Scientist: The target is the recombination, repair and ssDNA binding protein UvsY: MSRAITVKVATPKVIKALETKLATIKTDYANQEKNEAKYQKDFEKYRKALADYAIANIKKATNIRTNHRSWNNSLNIDFDVDTSGADFPAEPQREFEQLHAHTYKEIVEDITNALTILKMTDEETVNASTMKQIARYL

The starting nanobody, numbered sequentially along its chain, is: QVQLQESGGGLVQAGGSLRLSCVASGRSISNFIMVWFRQAPGKERKFVAAILGRFTHHAESVKGRFTISRDNAKNTVHLQMNSLKPEDTAVYYCHSSDTKTGESYWGKGTQVTVSS

In silico complex, binder last:
Amino acid sequence: MSRAITVKVATPKVIKALETKLATIKTDYANQEKNEAKYQKDFEKYRKALADYAIANIKKATNIRTNHRSWNNSLNIDFDVDTSGADFPAEPQREFEQLHAHTYKEIVEDITNALTILKMTDEETVNASTMKQIARYL
Amino acid sequence: QVQLQESGGGLVQAGGSLRLSCVASGRSISNFIMVWFRQAPGKERKFVAAILGRFTHHAESVKGRFTISRDNAKNTVHLQMNSLKPEDTAVYYCHSSDTKTGESYWGKGTQVTVSS
């Protein structure tokens, strides 16, 4: 008959893994503002590319609707153009994780508190119940 | 300054349950490490369980039987002790440590006696 073997993880290895994760999440969160700014800049370029595409294809436009607002010297035109061609601009994507400040704070607090307690104990291995609380960060 | 007072100890038969409480006064303990230790006659004081924030840790000898918890509104930490064994007989001490300053405080202890 087979029997499952329970392997306990060494406390220093768990501490090191948590410290690495904490450093990584702090770095990623700090870079998030810069990465978001770049995405917004790329998206502005995309909006301009969409306008250029619409102008380039306006002779084939359908469902043209207009609204002239003389009180502020504006003209709104809505129309449809075919976007199935390979020349349609590619929409930029966020290629980074976005964390809300609240979620970031909770993760940092959880890891920091776990580290504080694990560094206090004399136990050479971390038991399964304690591992369950931190497994998602490892 | 923090003052810690334990309660809830007593005599219980093996297999029984007790709930210890540690009430803190002077300051909020929400940012403190709260720890239960126990000391059996003639033995060194040993770690039982700790809580900080949502994180808890229990010694292997009490895992699955004891549960540490806290009530920040009442400035209180609890130790729910189930399936008690004669080996659990000890004086149980509440300990708190300020994570910012390192200052620590001890309660006076509460006796738990588990008869066979």
């Amino acid at each position: 008959m087979s029997r499952a073997i329970t392997v306990k993880v060494a406390t220093p290895k768990v501490i090191k893994a948590l410290e690495t994760k904490l450093a990584t999440i702090k770095t990623d969160y700090a870079n998030q503002e810069k990465n978001e700014a770049k995405y917004q800049k790329d998206f502005e370029k995309y909006r301009k590319a969409l306008a250029d595409y619409a102008i380039a294809n306006i002779k084939k436009a359908t469902n043209i609707r207009t609204n002239h607002r003389s009180w502020n010297n504006s003209l709104n035109i809505d129309f449809d153009v075919d976007t199935s061609g390979a020349d349609f601009p590619a929409e930029p994507q966020r290629e980074f994780e976005q964390l809300h400040a609240h979620t970031y704070k909770e993760i940092v607090e959880d890891i920091t508190n776990a580290l504080t307690i694990l560094k206090m104990t004399d136990e050479e291995t971390v038991n399964a119940s304690t591992m369950k609380q931190i497994a998602r960060y490892l | 300054q923090v003052q810690l007072q334990e309660s809830g100890g007593g005599l219980v038969q093996a297999g029984g349950s007790l709930r210890l409480s540690c009430v803190a006064s002077g300051r909020s303990i929400s940012n403190f490490i709260m720890v239960w230790f126990r000391q059996a006659p003639g033995k060194e004081r040993k770690f039982v369980a700790a809580i900080l924030g949502r994180f808890t840790h229990h010694a292997e000898s009490v895992k699955g039987r004891f549960t540490i918890s806290r009530d920040n509104a009442k400035n209180t930490v609890h130790l729910q002790m189930n399936s008690l064994k004669p080996e659990d007989t000890a004086v149980y001490y509440c300990h708190s440590s300020d994570t910012k300053t390192g200052e620590s405080y001890w309660g006076k202890g509460t006796q738990v006696t588990v008869s066979s």

Where do they meet?

Colleague: Mainly where the nanobody's CDR2 lies against a helical face of UvsY. The target presents a nonpolar patch at Ile117 and Met120, flanked by Asp110 and Asn113 on one side and an acidic loop, Asp122 and Glu123, on the other. All structures and binding changes here come from computational modelling, not measurement.

Scientist: What does I33F+A59R do?

Colleague: It is predicted to boost binding greatly, and becomes the parent sequence. In CDR1, Phe33 keeps isoleucine's contacts with target Thr116 and Met120 and adds Ile117. In CDR2, Arg59 forms a salt bridge to target Asp122, where alanine only grazed Glu123. Either mutation could be responsible.

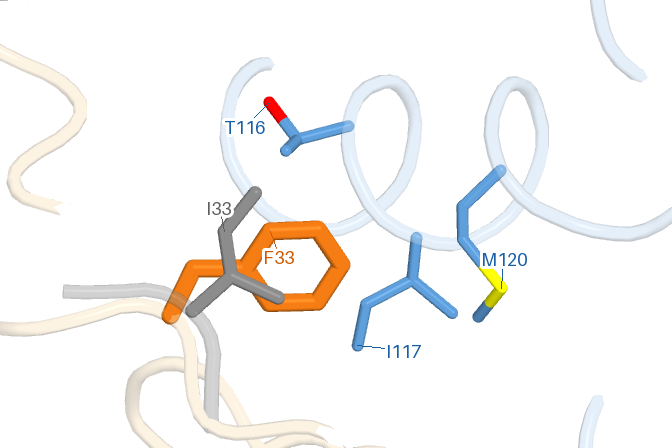
I33F beside target Thr116, Ile117 and Met120, with the old side chain gray, the new orange and target residues blue. These views use one predicted model apiece and draw its polar contacts as dashes; some don't hold up in repeat predictions, and the text doesn't count them.

Scientist: And T56Q+H57Q+R59K, all in CDR2?

Colleague: Predicted affinity decreases sharply. Gln57 loses histidine's hydrogen bonds to target Glu123 and Thr130, bonding to Asn127 instead. The backbone bond from position 56 shifts from target Gln133 to Thr130, and Lys59 drops the salt bridge. Disruption of this polar network may explain the loss.

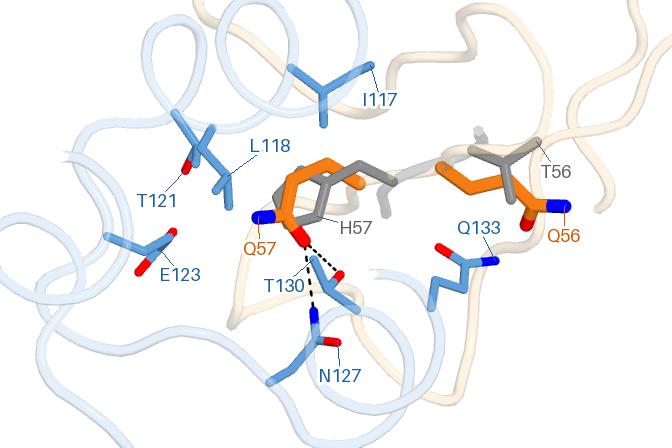
H57Q and T56Q near target Glu123, Asn127, Thr130 and Gln133.

Scientist: What about F33Q+F55Q+T56Q?

Colleague: That mutant is computed to be unfavorable. Gln33 trades nonpolar contacts for a hydrogen bond to the target's Thr116 backbone. In CDR2, Gln55 loses the ring's contacts with target Gln133 and Ile134, while Gln56 keeps its backbone bond. Polar amides are probably poor partners for this largely nonpolar surface.

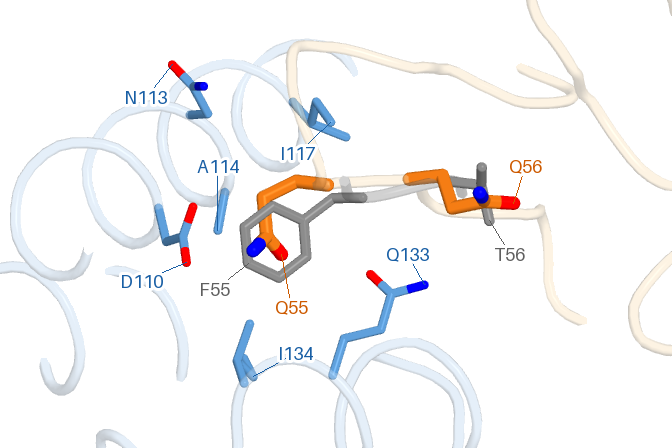
F55Q and T56Q near target Asn113, Ala114, Gln133 and Ile134.

Scientist: How does F33H+L52F fare?

Colleague: It is predicted to diminish binding. His33 gains a hydrogen bond to target Asn113 but leaves Met120. Leu52 in CDR2 touched target Asn113, Thr116 and Ile117, whereas phenylalanine keeps only Asn113, and the nanobody's Arg54 loses its salt bridge to target Asp110. The larger side chain may fit awkwardly.

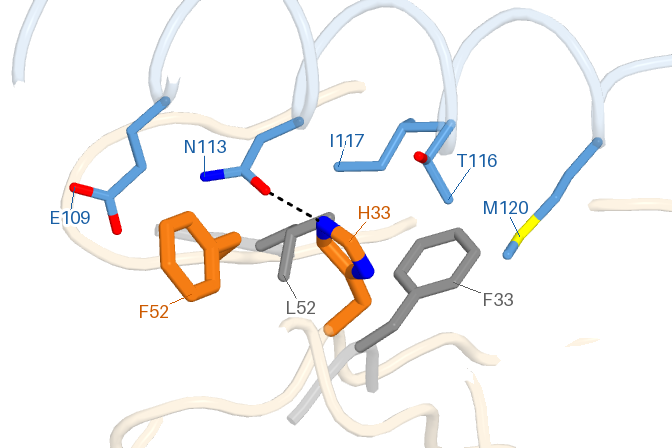
F33H and L52F beside target Asn113, Thr116, Ile117 and Met120.

Scientist: Then F33L+F55V+T99V?

Colleague: Predicted affinity is essentially unchanged, so the parent sequence stays. Leu33 retains only target Met120. Val55 gives up target Gln133 and Ile134 but picks up Ile117, and position 99 in CDR3 still just brushes target Thr116. Smaller nonpolar side chains seem tolerated in this combination.

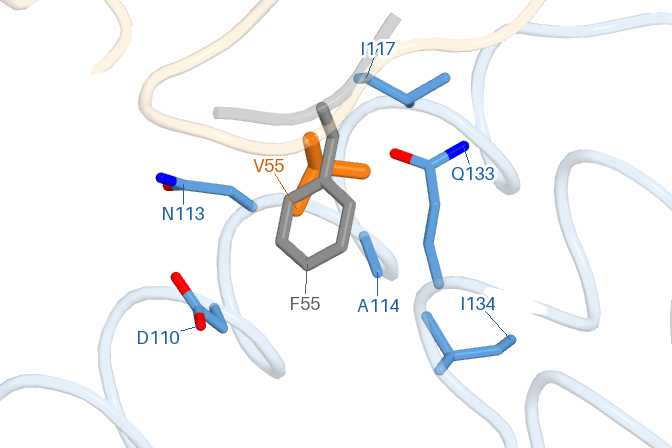
F55V near target Ala114, Ile117, Gln133 and Ile134.

Scientist: What happens with F33A alone?

Colleague: Predicted affinity increases, and this mutant becomes the parent sequence. Alanine hardly reaches the target residues the ring covered, but the nanobody's Ala50 and Phe55 now meet target Ile117, and its Phe47 gains a backbone hydrogen bond to target Asp122. Removing bulk plausibly lets the neighbors settle closer.

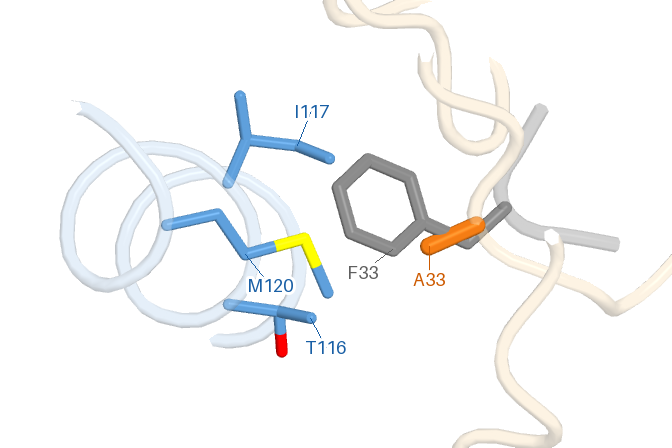
F33A beside target Thr116, Ile117 and Met120.

Scientist: And F32M+L52A+G53T?

Colleague: The trio is computed to be favorable and is carried forward. Position 32 has no stable target contact before or after. Ala52 keeps only target Asn113, while Thr53, replacing a glycine that scarcely touched, meets target Glu109 and bonds through its backbone to Asn113. The nanobody's Ala33 now reaches target Ile117, and its Val35 and Phe37 reach Met120. That suggests a snugger fit, though no mutation can be credited alone.

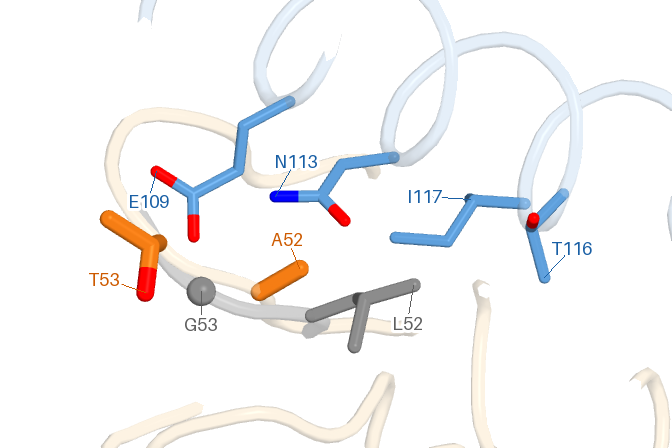
L52A and G53T beside target Glu109, Asn113, Thr116 and Ile117.

Scientist: What about R59K by itself?

Colleague: It is computed to be neutral and is not kept. Lysine stays against target Glu123 but loses arginine's salt bridge to Asp122. That bridge therefore seems dispensable here.

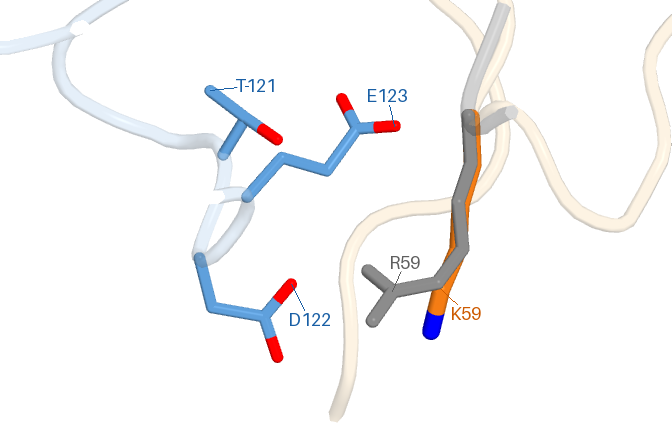
R59K near target Thr121, Asp122 and Glu123.

Scientist: How about A50I+T53N?

Colleague: The pair is predicted to diminish binding severely. Ile50 adds target Met120 to alanine's Ile117 contact, but the nanobody's Ala33 and Phe47 lose Ile117, and its Phe37 loses Met120. Asn53 gives up threonine's contact with target Glu109 and backbone bond to Asn113. Crowding at the center, the lost bond, or both could be responsible.

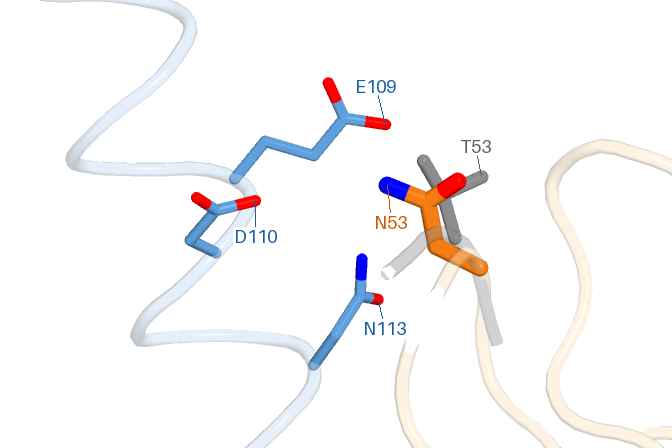
T53N near target Glu109, Asp110 and Asn113.

Scientist: And T56S?

Colleague: Predicted affinity holds steady, leaving the parent sequence in place. Serine keeps the hydrogen bond to target Gln133. That bond uses the backbone, which probably explains why threonine's methyl group isn't missed.

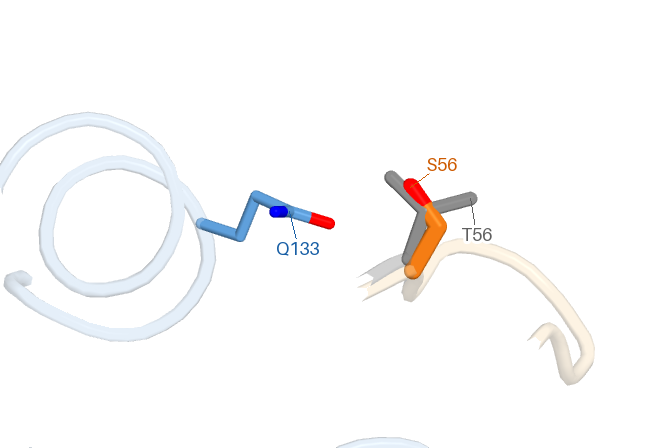
T56S beside target Gln133.

Scientist: What does I51L+H57Y do?

Colleague: It is computed to be unfavorable. Position 51 only skims target Ile117 either way. Tyr57 spreads across target Ile117, Leu118 and Thr121 and keeps a hydrogen bond to Glu123, but exchanges the one to Thr130 for Thr121. The nanobody's Thr53 also loses its hold on target Glu109 and Asn113, so the bigger ring may displace the loop.

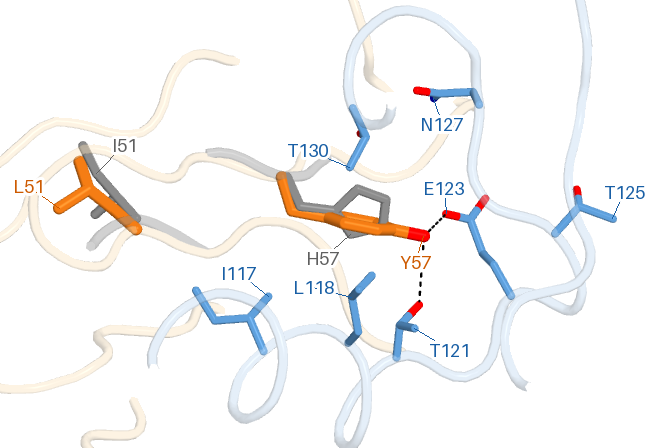
H57Y and I51L near target Ile117, Leu118, Thr121, Glu123 and Thr130.

Scientist: And I51T?

Colleague: Binding is predicted to stay about the same, so it isn't adopted. Threonine, like isoleucine, makes only glancing contact with target Ile117, suggesting this side chain contributes little to the interface.

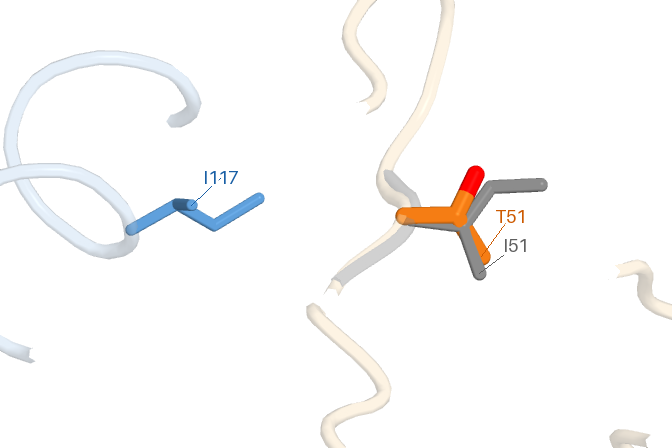
I51T near target Ile117.

Scientist: What comes of A52T+T56S?

Colleague: Predicted affinity decreases. Ser56 keeps its backbone bond and was neutral alone, which points to Thr52. It adds target Ile117 to alanine's Asn113 contact, but the nanobody's Ala33 loses Ile117 and its Thr53 loses target Glu109 and Asn113. A branched side chain here probably props its neighbors away.

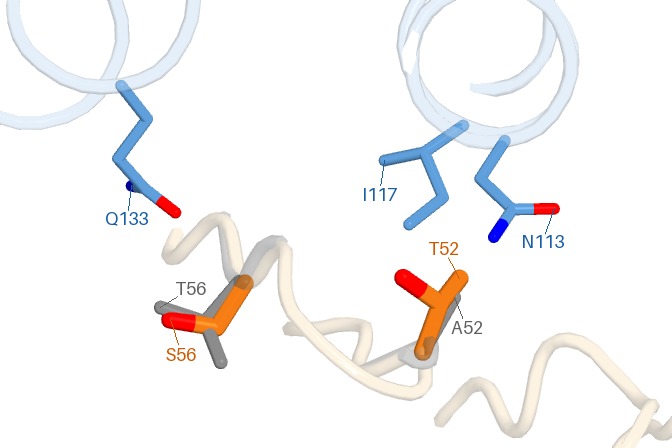
A52T and T56S near target Asn113, Ile117 and Gln133.

Scientist: How does R54N+R59H compare?

Colleague: It is computed to make little difference, and the parent sequence stands. Asn54 replaces salt bridges to target Glu109 and Asp110 with a hydrogen bond to Asp110. His59 likewise swaps its bridge to target Asp122 for a hydrogen bond. Polar contact seems sufficient at these acidic edges, perhaps because water weakens exposed charge pairs.

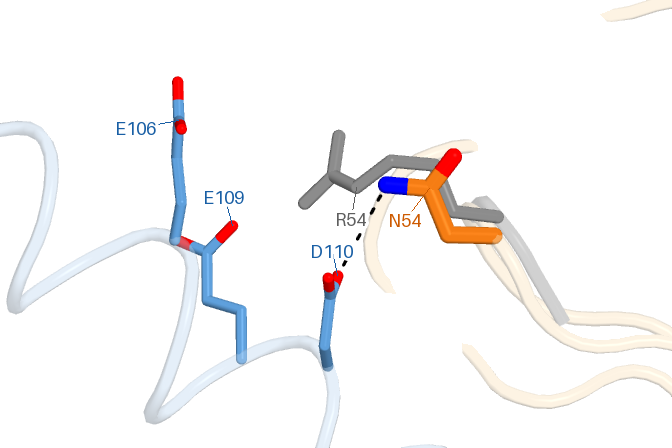
R54N near target Glu106, Glu109 and Asp110.

Scientist: What about F55P+S97G?

Colleague: The mutant is computed to be strongly unfavorable. No reliable bound arrangement emerges, so its contacts are unknown. The parent's Phe55 nestles among target Ala114, Ile117, Leu118, Thr130, Gln133 and Ile134, whereas Ser97 in CDR3 is only marginally involved. Proline removes the aromatic ring and restricts the backbone, making it the likelier cause.

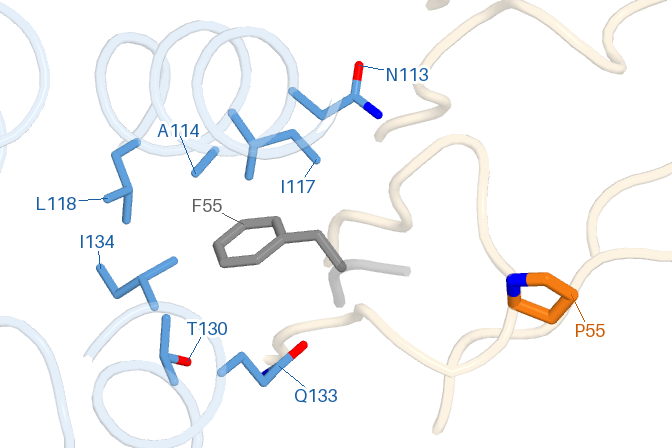
F55P, laid onto the parent's pose, among target Ala114, Ile117, Leu118, Thr130, Gln133 and Ile134.

Scientist: And R54Q+F55P+R59K?

Colleague: Predicted affinity decreases steeply, again without a trustworthy pose to show what replaces the parent's salt bridges and ring contacts. R59K was neutral alone, and position 54 tolerated asparagine in another mutant, so suspicion falls on the shared proline, although it is never tested singly.

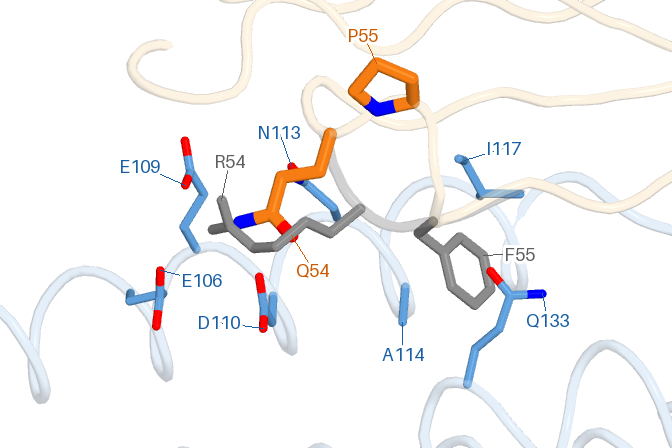
F55P and R54Q, laid onto the parent's pose, near target Glu109, Asp110, Ala114 and Ile117.

Scientist: Which design is best overall?

Colleague: The one carrying F32M+I33A+L52A+G53T+A59R relative to the start. Its predicted affinity is far higher, and its interface is modelled with confidence: QVQLQESGGGLVQAGGSLRLSCVASGRSISNMAMVWFRQAPGKERKFVAAIATRFTHHRESVKGRFTISRDNAKNTVHLQMNSLKPEDTAVYYCHSSDTKTGESYWGKGTQVTVSS

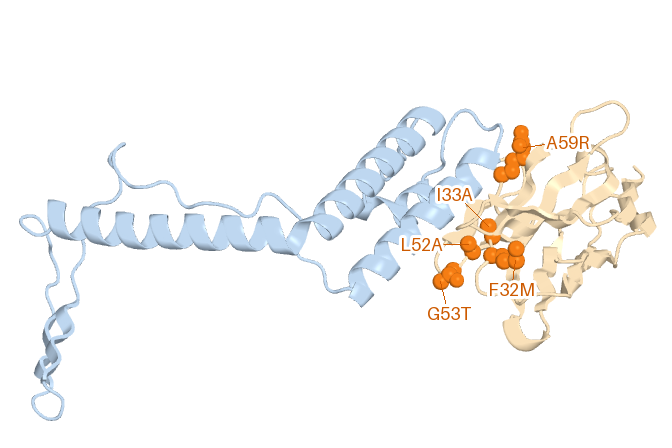
The whole final complex, with UvsY pale blue, the nanobody pale orange and side chains that differ from the start as orange spheres.

Scientist: So what does UvsY want from a binder?

Colleague: The predictions favor a close fit over its Ile117 and Met120. Small nanobody side chains at 33, 50 and 52, alanine in the best design, appear to let Val35, Phe37 and Phe47 reach that patch. Position 55 suits a nonpolar residue: phenylalanine spans the target surface around Ala114 and Ile134, and valine is tolerated in one combination.

Around that center, the predictions favor the nanobody's Thr53 with its backbone bond to target Asn113, its His57 bonding to target Glu123 and Thr130, and a backbone bond from position 56 to target Gln133. Positions 54 and 59 face acidic residues and accept arginine or suitable hydrogen-bonding replacements, while 51 looks permissive.

They disfavor mutants with proline or glutamine at 55, replacements of His57, or added bulk at 50 and 52, though most of that evidence comes from combined mutations. A side chain's extra contacts are a poor bargain when its neighbors lose theirs.